# A nanobody against a response regulator domain: sixteen substitutions

The target is a response regulatory domain-containing protein from an unclassified member of Candidatus Omnitrophota.

Target sequence: MNKILVIDDDQDLAEIIKAVLEYVGYSVLVSHEAKDGIIKAKEQKPDLILLDIVLPGMDGPEATKILKSENITKDIPVIFLTGLVSNEDTGSGLGSINIDGVEYQNIAKPFENEKLLEIIRSVLG

Starting nanobody, numbered sequentially like the target: QVKLEESGGGSVQTGGSLRLTCAASGRSFSIKEMGWFRQAPGKEREFVSGITRGGYSFGYADSVKGRFTISRDNAKNTVDLQMNSLKPEDTAIYYCAAVVYFDDDPDGTSEQYWGQGTQVTVSS

Predicted starting complex, target first:
Amino acid sequence: MNKILVIDDDQDLAEIIKAVLEYVGYSVLVSHEAKDGIIKAKEQKPDLILLDIVLPGMDGPEATKILKSENITKDIPVIFLTGLVSNEDTGSGLGSINIDGVEYQNIAKPFENEKLLEIIRSVLG
Amino acid sequence: QVKLEESGGGSVQTGGSLRLTCAASGRSFSIKEMGWFRQAPGKEREFVSGITRGGYSFGYADSVKGRFTISRDNAKNTVDLQMNSLKPEDTAIYYCAAVVYFDDDPDGTSEQYWGQGTQVTVSS
């Protein structure tokens, strides 16, 4: 059973994401802050992190640099979430974000559940 | 209210460069994210690139990757889009967008604001 950590300060959205992912058989952890999310990543070793690109106190890219600096978390894949959308399109891939030479996927919020699941399957298999 | 104003648009020949600037102004707001979208005639508005508060760029569309660079000046409260190696396919109205929240909003809801757009025309 794959374990997914969701780090997003929008509590209602995070609970929706958790419900969608649990319905299809994932184990889901939620954090509303970057620091708490990093602790959970170290302790619980999720198979994937969904990470809001802007969080209170620490941006998602900054949190990712911390995760990638430590052996126990550096190999955990990260997919970013963004609030920028056009004409109410949802679930579109917004290209990638480069952090220290590494490209990460970025997904617009709000998103269609099937598009989210498709992207997660592409990373986890 | 937040006001976004784009500048730097215009006409240029294929291979040329333009730099777009978006300035945000208003009272008691914080910006989460800023970015650029574009809309060509007869097409839907599409995402070009975005940037976080900390200056991390994201989301370059494949069609512009390597040619366009987004940057941000927090002191001036502006975001720029440097567009190099322009092609006729880049002809569009370019819109600035920002996701903001207001300090005096007790619900803390973020909102997306749009500029009026600036025309970019790339001739053959």

Every structure and every change in binding described here was computed, by a model that judges predicted interfaces, and none was measured.

## 1. Candidate E33W

The first candidate replaced Glu33, in CDR1 of the starting nanobody, with tryptophan. The modelled interaction became far weaker, and the starting design remained the reference. There, Glu33 packed against the target's Ile53, Val54 and Leu84, and its side chain hydrogen-bonded to the backbone of Gly83. The variant could not be placed reliably, so its own contacts are unknown. Tryptophan is bulkier and uncharged, and probably could not stand in for the acid.

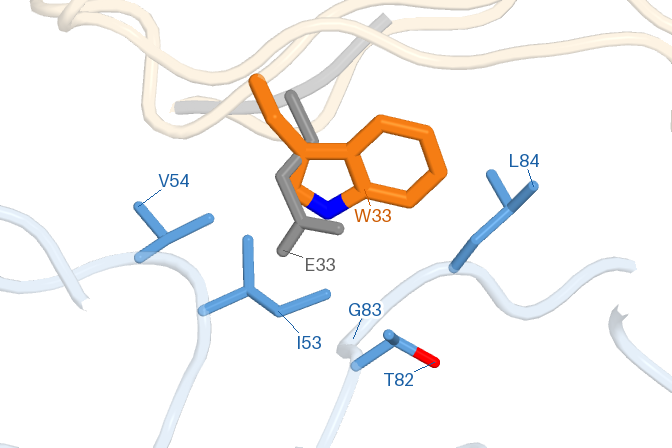
Close-up of E33W, with the old side chain in gray, the new one in orange and target residues Ile53, Val54, Thr82, Gly83 and Leu84 in blue. Only one of the repeated predictions is pictured each time, with dashes for its possible hydrogen bonds; the description keeps to bonds found in a majority of the models.

## 2. Candidate T52Y

Thr52, in CDR2, was exchanged for tyrosine. Again the modelled interaction weakened greatly, and the reference stood. Thr52 had packed on the target's Ile53, Val54 and Pro61 while its side chain hydrogen-bonded to Asp59. No trustworthy position emerged for the tyrosine. Since tyrosine also carries a hydroxyl group, its much greater size is the likelier problem.

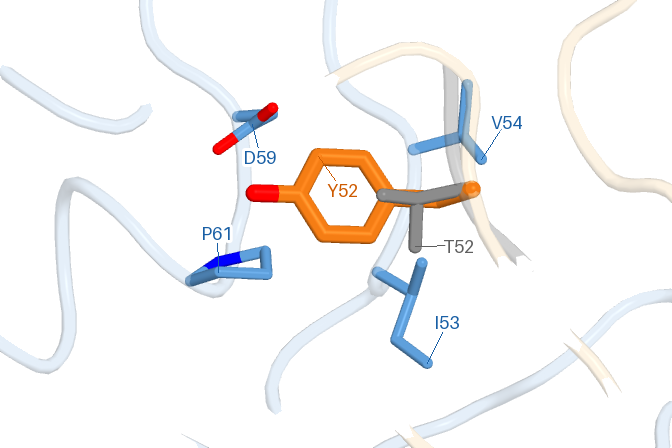
Close-up of T52Y beside target residues Ile53, Val54, Asp59 and Pro61.

## 3. Candidate G50D

This substitution put aspartate in place of Gly50, at the start of CDR2. It left the modelled interaction far weaker, so the reference was kept. Gly50 made no steady contact with the target, and the model did not settle on a dependable arrangement for Asp50. The contacts therefore do not explain the loss. One possibility is that the site had little room for a charged side chain where glycine has none.

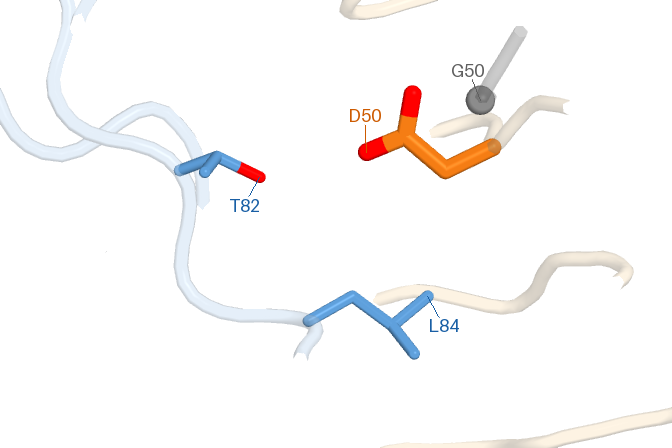
Close-up of G50D, with target residues Thr82 and Leu84 drawn.

## 4. Candidate E33I

Position 33 was revisited with isoleucine, a smaller hydrophobic residue than tryptophan. The modelled interaction was weaker, and the reference did not change. In the reference, Glu33 combined packing on the target's Ile53, Val54 and Leu84 with a side-chain hydrogen bond to the backbone of Gly83. Where Ile33 would sit remained uncertain. Isoleucine can pack, but its side chain cannot form a hydrogen bond, which may account for the result.

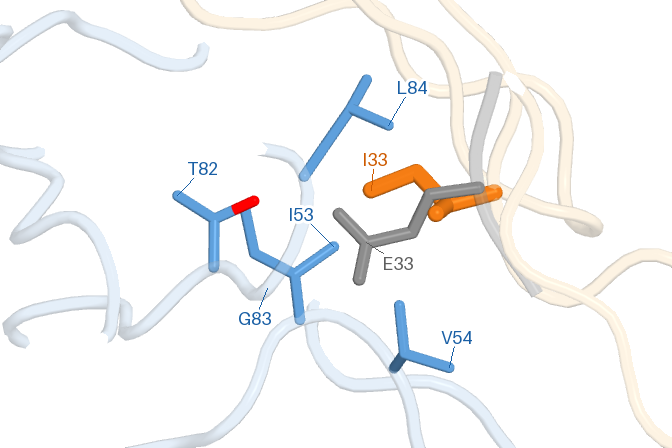
Close-up of E33I among target residues Ile53, Val54, Thr82, Gly83 and Leu84.

## 5. Candidate G59R

Gly59, near the end of CDR2, became arginine. The outcome was a far weaker modelled interaction, and the reference was retained. Gly59 had joined the target's Leu94 through a hydrogen bond between the two backbones. Whether that bond survived is unknown, because the variant had no reliable pose. Arginine's long side chain was probably too large for a place occupied by glycine.

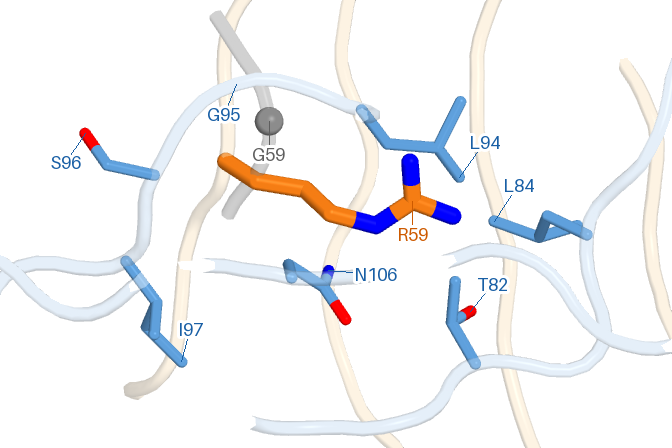
Close-up of G59R, laid onto the earlier design's pose, with target residues Thr82, Leu84, Leu94, Gly95, Ser96, Ile97 and Asn106.

## 6. Candidate G59P

The same glycine was next replaced by proline, which is compact and uncharged. The modelled interaction still fell away sharply, leaving the reference in place. The contact at stake was again the backbone-to-backbone hydrogen bond with the target's Leu94, and the prediction again gave no firm picture of the variant. Proline is much smaller than arginine but, like it, adds bulk that glycine lacks, so even modest bulk may be unwelcome here.

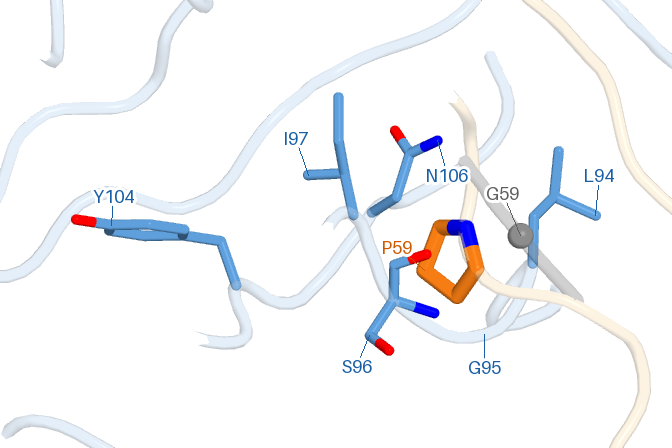
Close-up of G59P, laid onto the earlier design's pose, with target residues Leu94, Gly95, Ser96, Ile97, Tyr104 and Asn106.

## 7. Candidate T109H

Here Thr109, in CDR3, was changed to histidine. The modelled interaction grew stronger, and the nanobody carrying T109H became the new reference. Neither Thr109 nor His109 made a steady contact with the target. The gains appeared in CDR2: Arg53 packed on the target's Val54, Tyr56 on Asp59 and Phe58 on Ile99. How a change at position 109 would bring these about is not evident from the contacts.

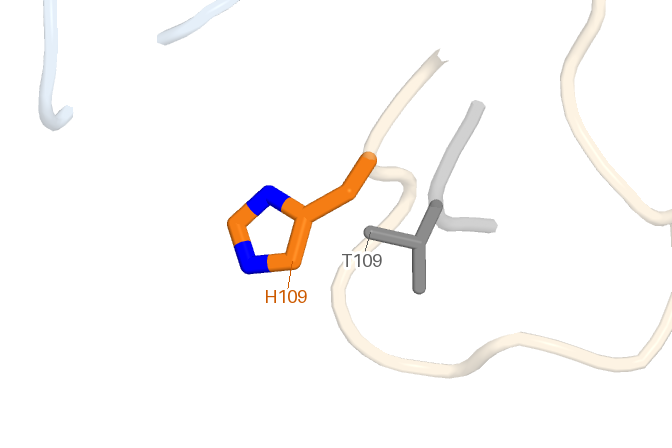
Close-up of T109H, where no target residue is near enough to be drawn.

## 8. Candidate K32E

With T109H in place, Lys32 in CDR1 was replaced by glutamate, reversing its charge. This made the modelled interaction far weaker, and the reference was unchanged. Lys32 had packed on the target's Val54, with the like-charged Lys109 nearby. Glu32 kept the Val54 contact, and the binder's Glu33 gained a hydrogen bond to Thr82. However, Arg53 lost its hydrogen bond to the backbone of Leu55, and Phe58 its packing on Ile99. A negative charge probably sat poorly near the target's acidic Asp52.

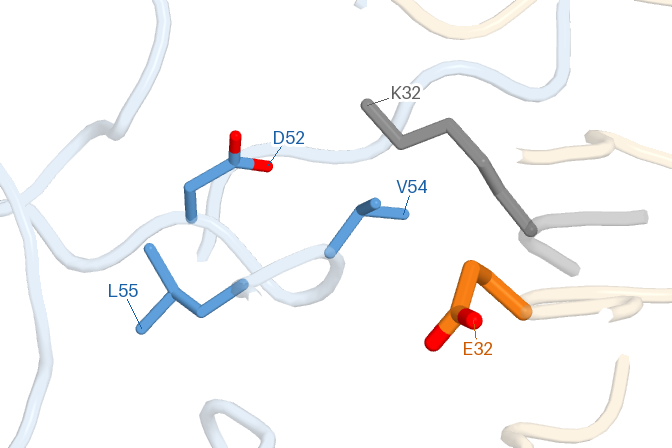
Close-up of K32E with target residues Asp52, Val54 and Leu55.

## 9. Candidate Y101R

Tyr101, in CDR3, was exchanged for arginine on the T109H background. The modelled interaction strengthened, and the nanobody with both T109H and Y101R became the reference. Tyr101 had made no steady contact, whereas Arg101 formed a salt bridge with the target's Asp9. Elsewhere, Arg53 lost its hydrogen bond to the backbone of Leu55. The attraction between a positive side chain and an acidic one offers a plausible reason for the net gain.

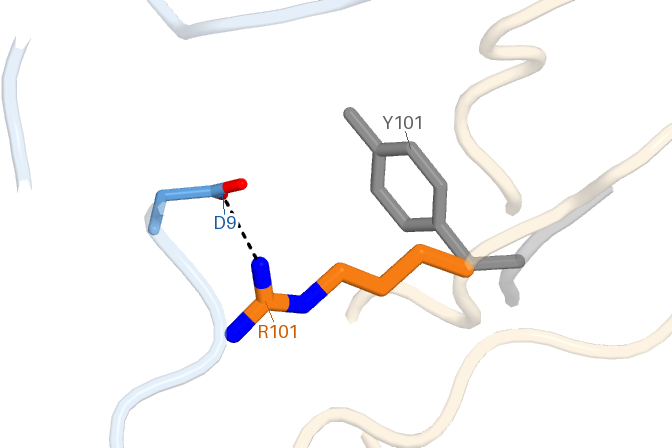
Close-up of Y101R with target residue Asp9.

## 10. Candidate V99Y

Val99, also in CDR3, was enlarged to tyrosine. The modelled interaction weakened, and the reference held. Val99 had packed on the target's Gly83 and Leu84; Tyr99 kept both contacts and added Lys109. Around it, Glu33 gained a hydrogen bond to the backbone of Leu84, Phe47 gained packing on Val85, and Gln112 switched its hydrogen bond from the backbone of Val85 to that of Gly83. Phe37 lost Ser86, and Thr52 lost Pro61. The larger ring may have disturbed a settled arrangement, despite its extra contact.

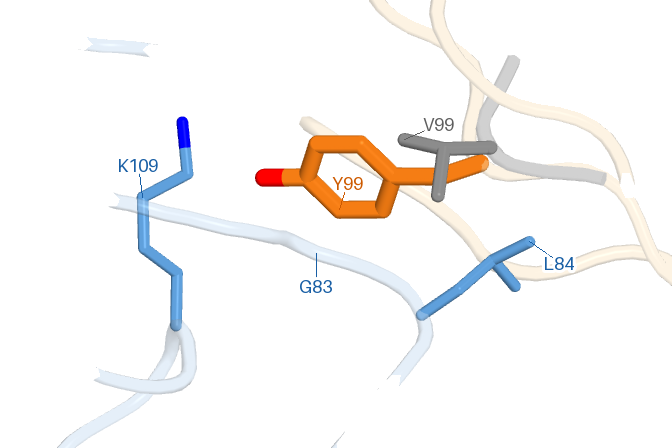
Close-up of V99Y with target residues Gly83, Leu84 and Lys109.

## 11. Candidate F58A

Phe58, in CDR2, was cut back to alanine. A far weaker modelled interaction followed, and the reference stayed. The phenylalanine had packed on the target's Ile53, Leu84 and Ile97, all hydrophobic. No confident placement was obtained for Ala58. Alanine is too small to replace the surface of an aromatic ring, which is probably why the loss was large.

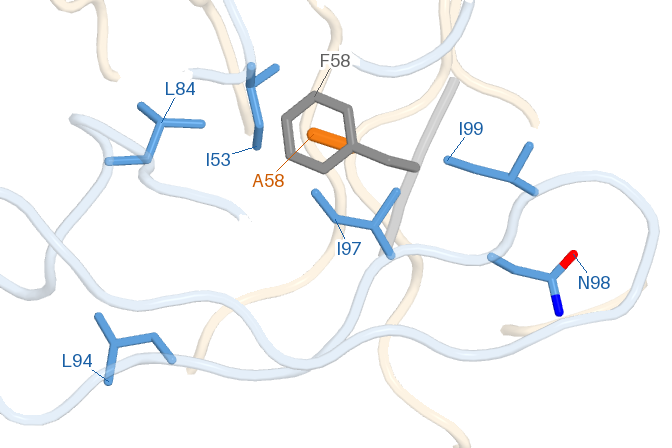
Close-up of F58A with target residues Ile53, Leu84, Leu94, Ile97, Asn98 and Ile99.

## 12. Candidate K32H

Lys32 was tested again, this time as histidine. The modelled interaction became far weaker, so the reference was kept. In that reference, Lys32 formed salt bridges with the target's Asp9 and Asp52 and packed on Val54, although Lys109 lay close by. His32 kept only the Val54 contact. Tyr56 gained packing on Ile99, while the backbone of Gly54 lost its hydrogen bond to Asp59. Histidine is often uncharged near neutral pH, so it was probably a poor partner for two acids.

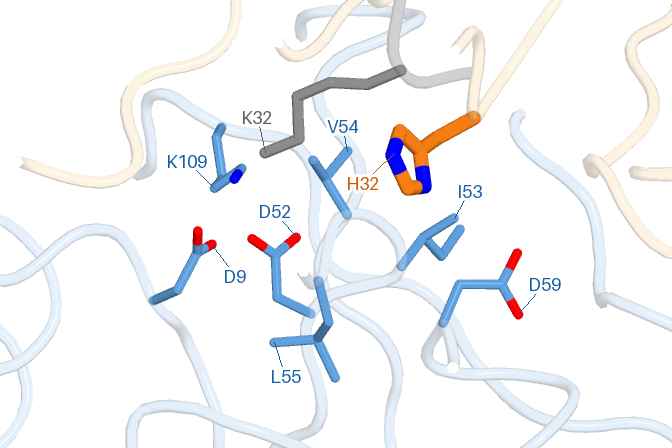
Close-up of K32H with target residues Asp9, Asp52, Ile53, Val54, Leu55, Asp59 and Lys109.

## 13. Candidate G54S

Gly54, in CDR2, was replaced by serine. The modelled interaction was weaker, and the reference remained. The backbone of Gly54 hydrogen-bonded to the target's Asp59. Ser54 preserved that bond and added a second, from its side chain, to the same residue. The listed contacts thus point the other way and do not explain the result; the cost of fitting a side chain at a glycine position is one possibility.

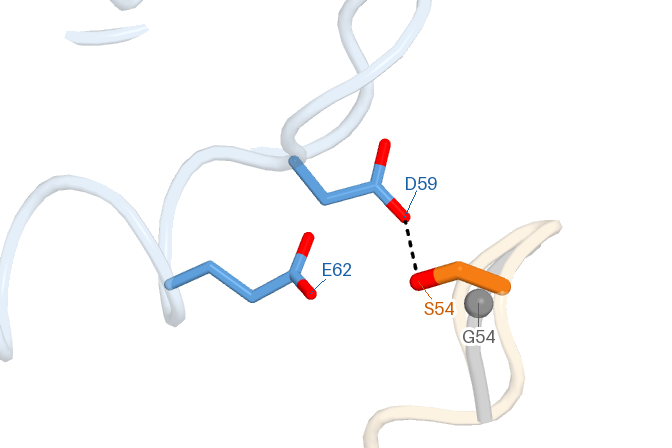
Close-up of G54S with target residues Asp59 and Glu62.

## 14. Candidate E33L

Leucine was the third replacement tried for Glu33. It gave a far weaker modelled interaction, and the reference was not displaced. Glu33 now packed on the target's Ile53 and Leu84 and kept its side-chain hydrogen bond to the backbone of Gly83. Leu33 had no dependable pose. Like tryptophan and isoleucine, leucine lacks the acid group, whose loss is the simplest shared explanation.

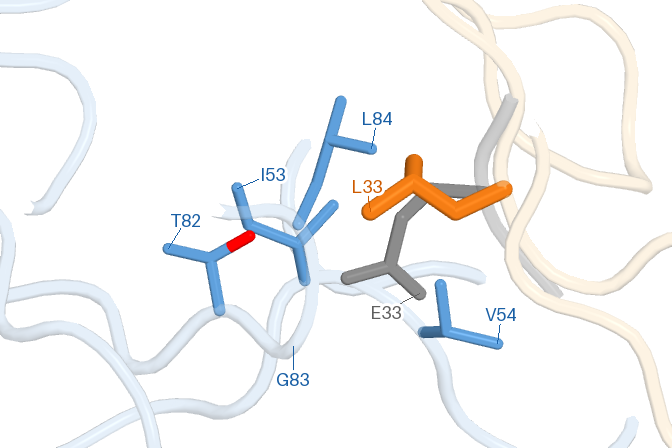
Close-up of E33L with target residues Ile53, Val54, Thr82, Gly83 and Leu84.

## 15. Candidate K32N

Asparagine, polar but neutral, took the place of Lys32. The modelled interaction weakened greatly, and the reference was retained. Asn32 still packed on the target's Val54, but the salt bridges from Lys32 to Asp9 and Asp52 were gone. Removing the lysine also removed a like charge near Lys109, yet this brought no net benefit. The missing positive charge is the likely reason.

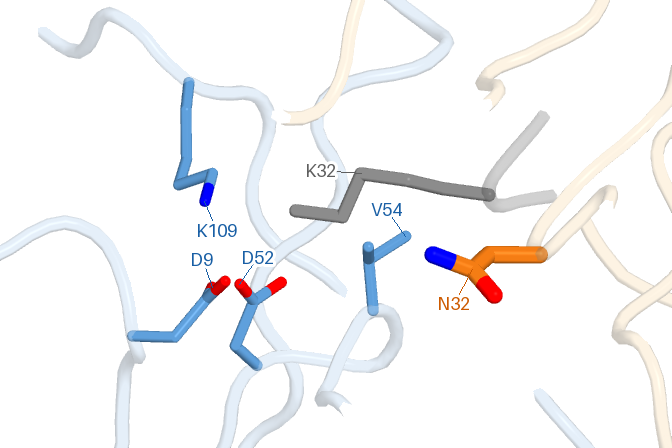
Close-up of K32N with target residues Asp9, Asp52, Val54 and Lys109.

## 16. Candidate S57T

The last substitution turned Ser57, in CDR2, into threonine, one methyl group larger. The modelled interaction was weaker, and the reference stood. Ser57 had only grazed the target's Asn98; Thr57 touched Asn98 and Ile99 just as lightly. In CDR3, Asp107 gained a backbone-to-backbone hydrogen bond with Gln11 but came near the like-charged Asp12, to which His109 now hydrogen-bonded. Repulsion between the two acids may have contributed, though the contacts give no clear verdict.

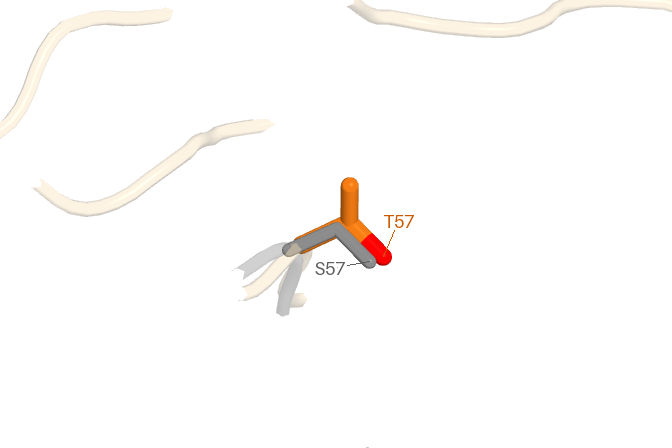
Close-up of S57T, where no target residue is near enough to be drawn.

## The best design and what this target wants

The best design carried T109H and Y101R, and its modelled interaction was far stronger than that of the starting nanobody. Its predicted interface is only moderately certain.

Final sequence: QVKLEESGGGSVQTGGSLRLTCAASGRSFSIKEMGWFRQAPGKEREFVSGITRGGYSFGYADSVKGRFTISRDNAKNTVDLQMNSLKPEDTAIYYCAAVVRFDDDPDGHSEQYWGQGTQVTVSS

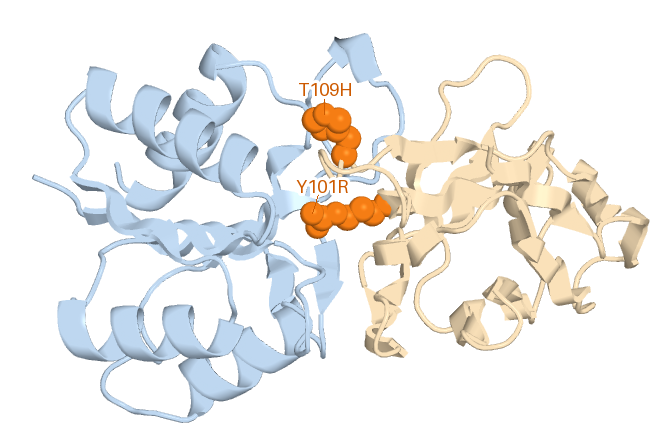
The whole final complex, with the target in pale blue, the binder in pale orange and the side chains that differ from the start as orange spheres.

The predictions favor positive charge facing the target's acids: lysine at 32, near Asp9 and Asp52, and arginine at 101, near Asp9. Glutamate, histidine and asparagine all fared far worse at 32. At 33 they favor glutamate, which pairs packing with a hydrogen bond to the backbone of Gly83; tryptophan, isoleucine and leucine all lost ground.

In CDR2, they favor a large aromatic residue at 58, against Ile53, Leu84 and Ile97, and compact threonine at 52, beside Asp59. Glycine is preferred at 50, 54 and 59, where every added side chain tested was unfavorable, even one that gained a hydrogen bond. Small residues also did better at 57, as serine, and at 99, as valine, than the larger ones tried.

Histidine at 109 was favored without a contact to explain it, so it is a weaker guide than the charge pairing at 101. Phe37, Phe47, Gln112 and Trp114 also touch the target in the final model, but none was varied, so their importance remains open. Overall, the predictions advise against removing the positive charge at 32, losing the acid at 33, or adding bulk to the tight CDR2 positions.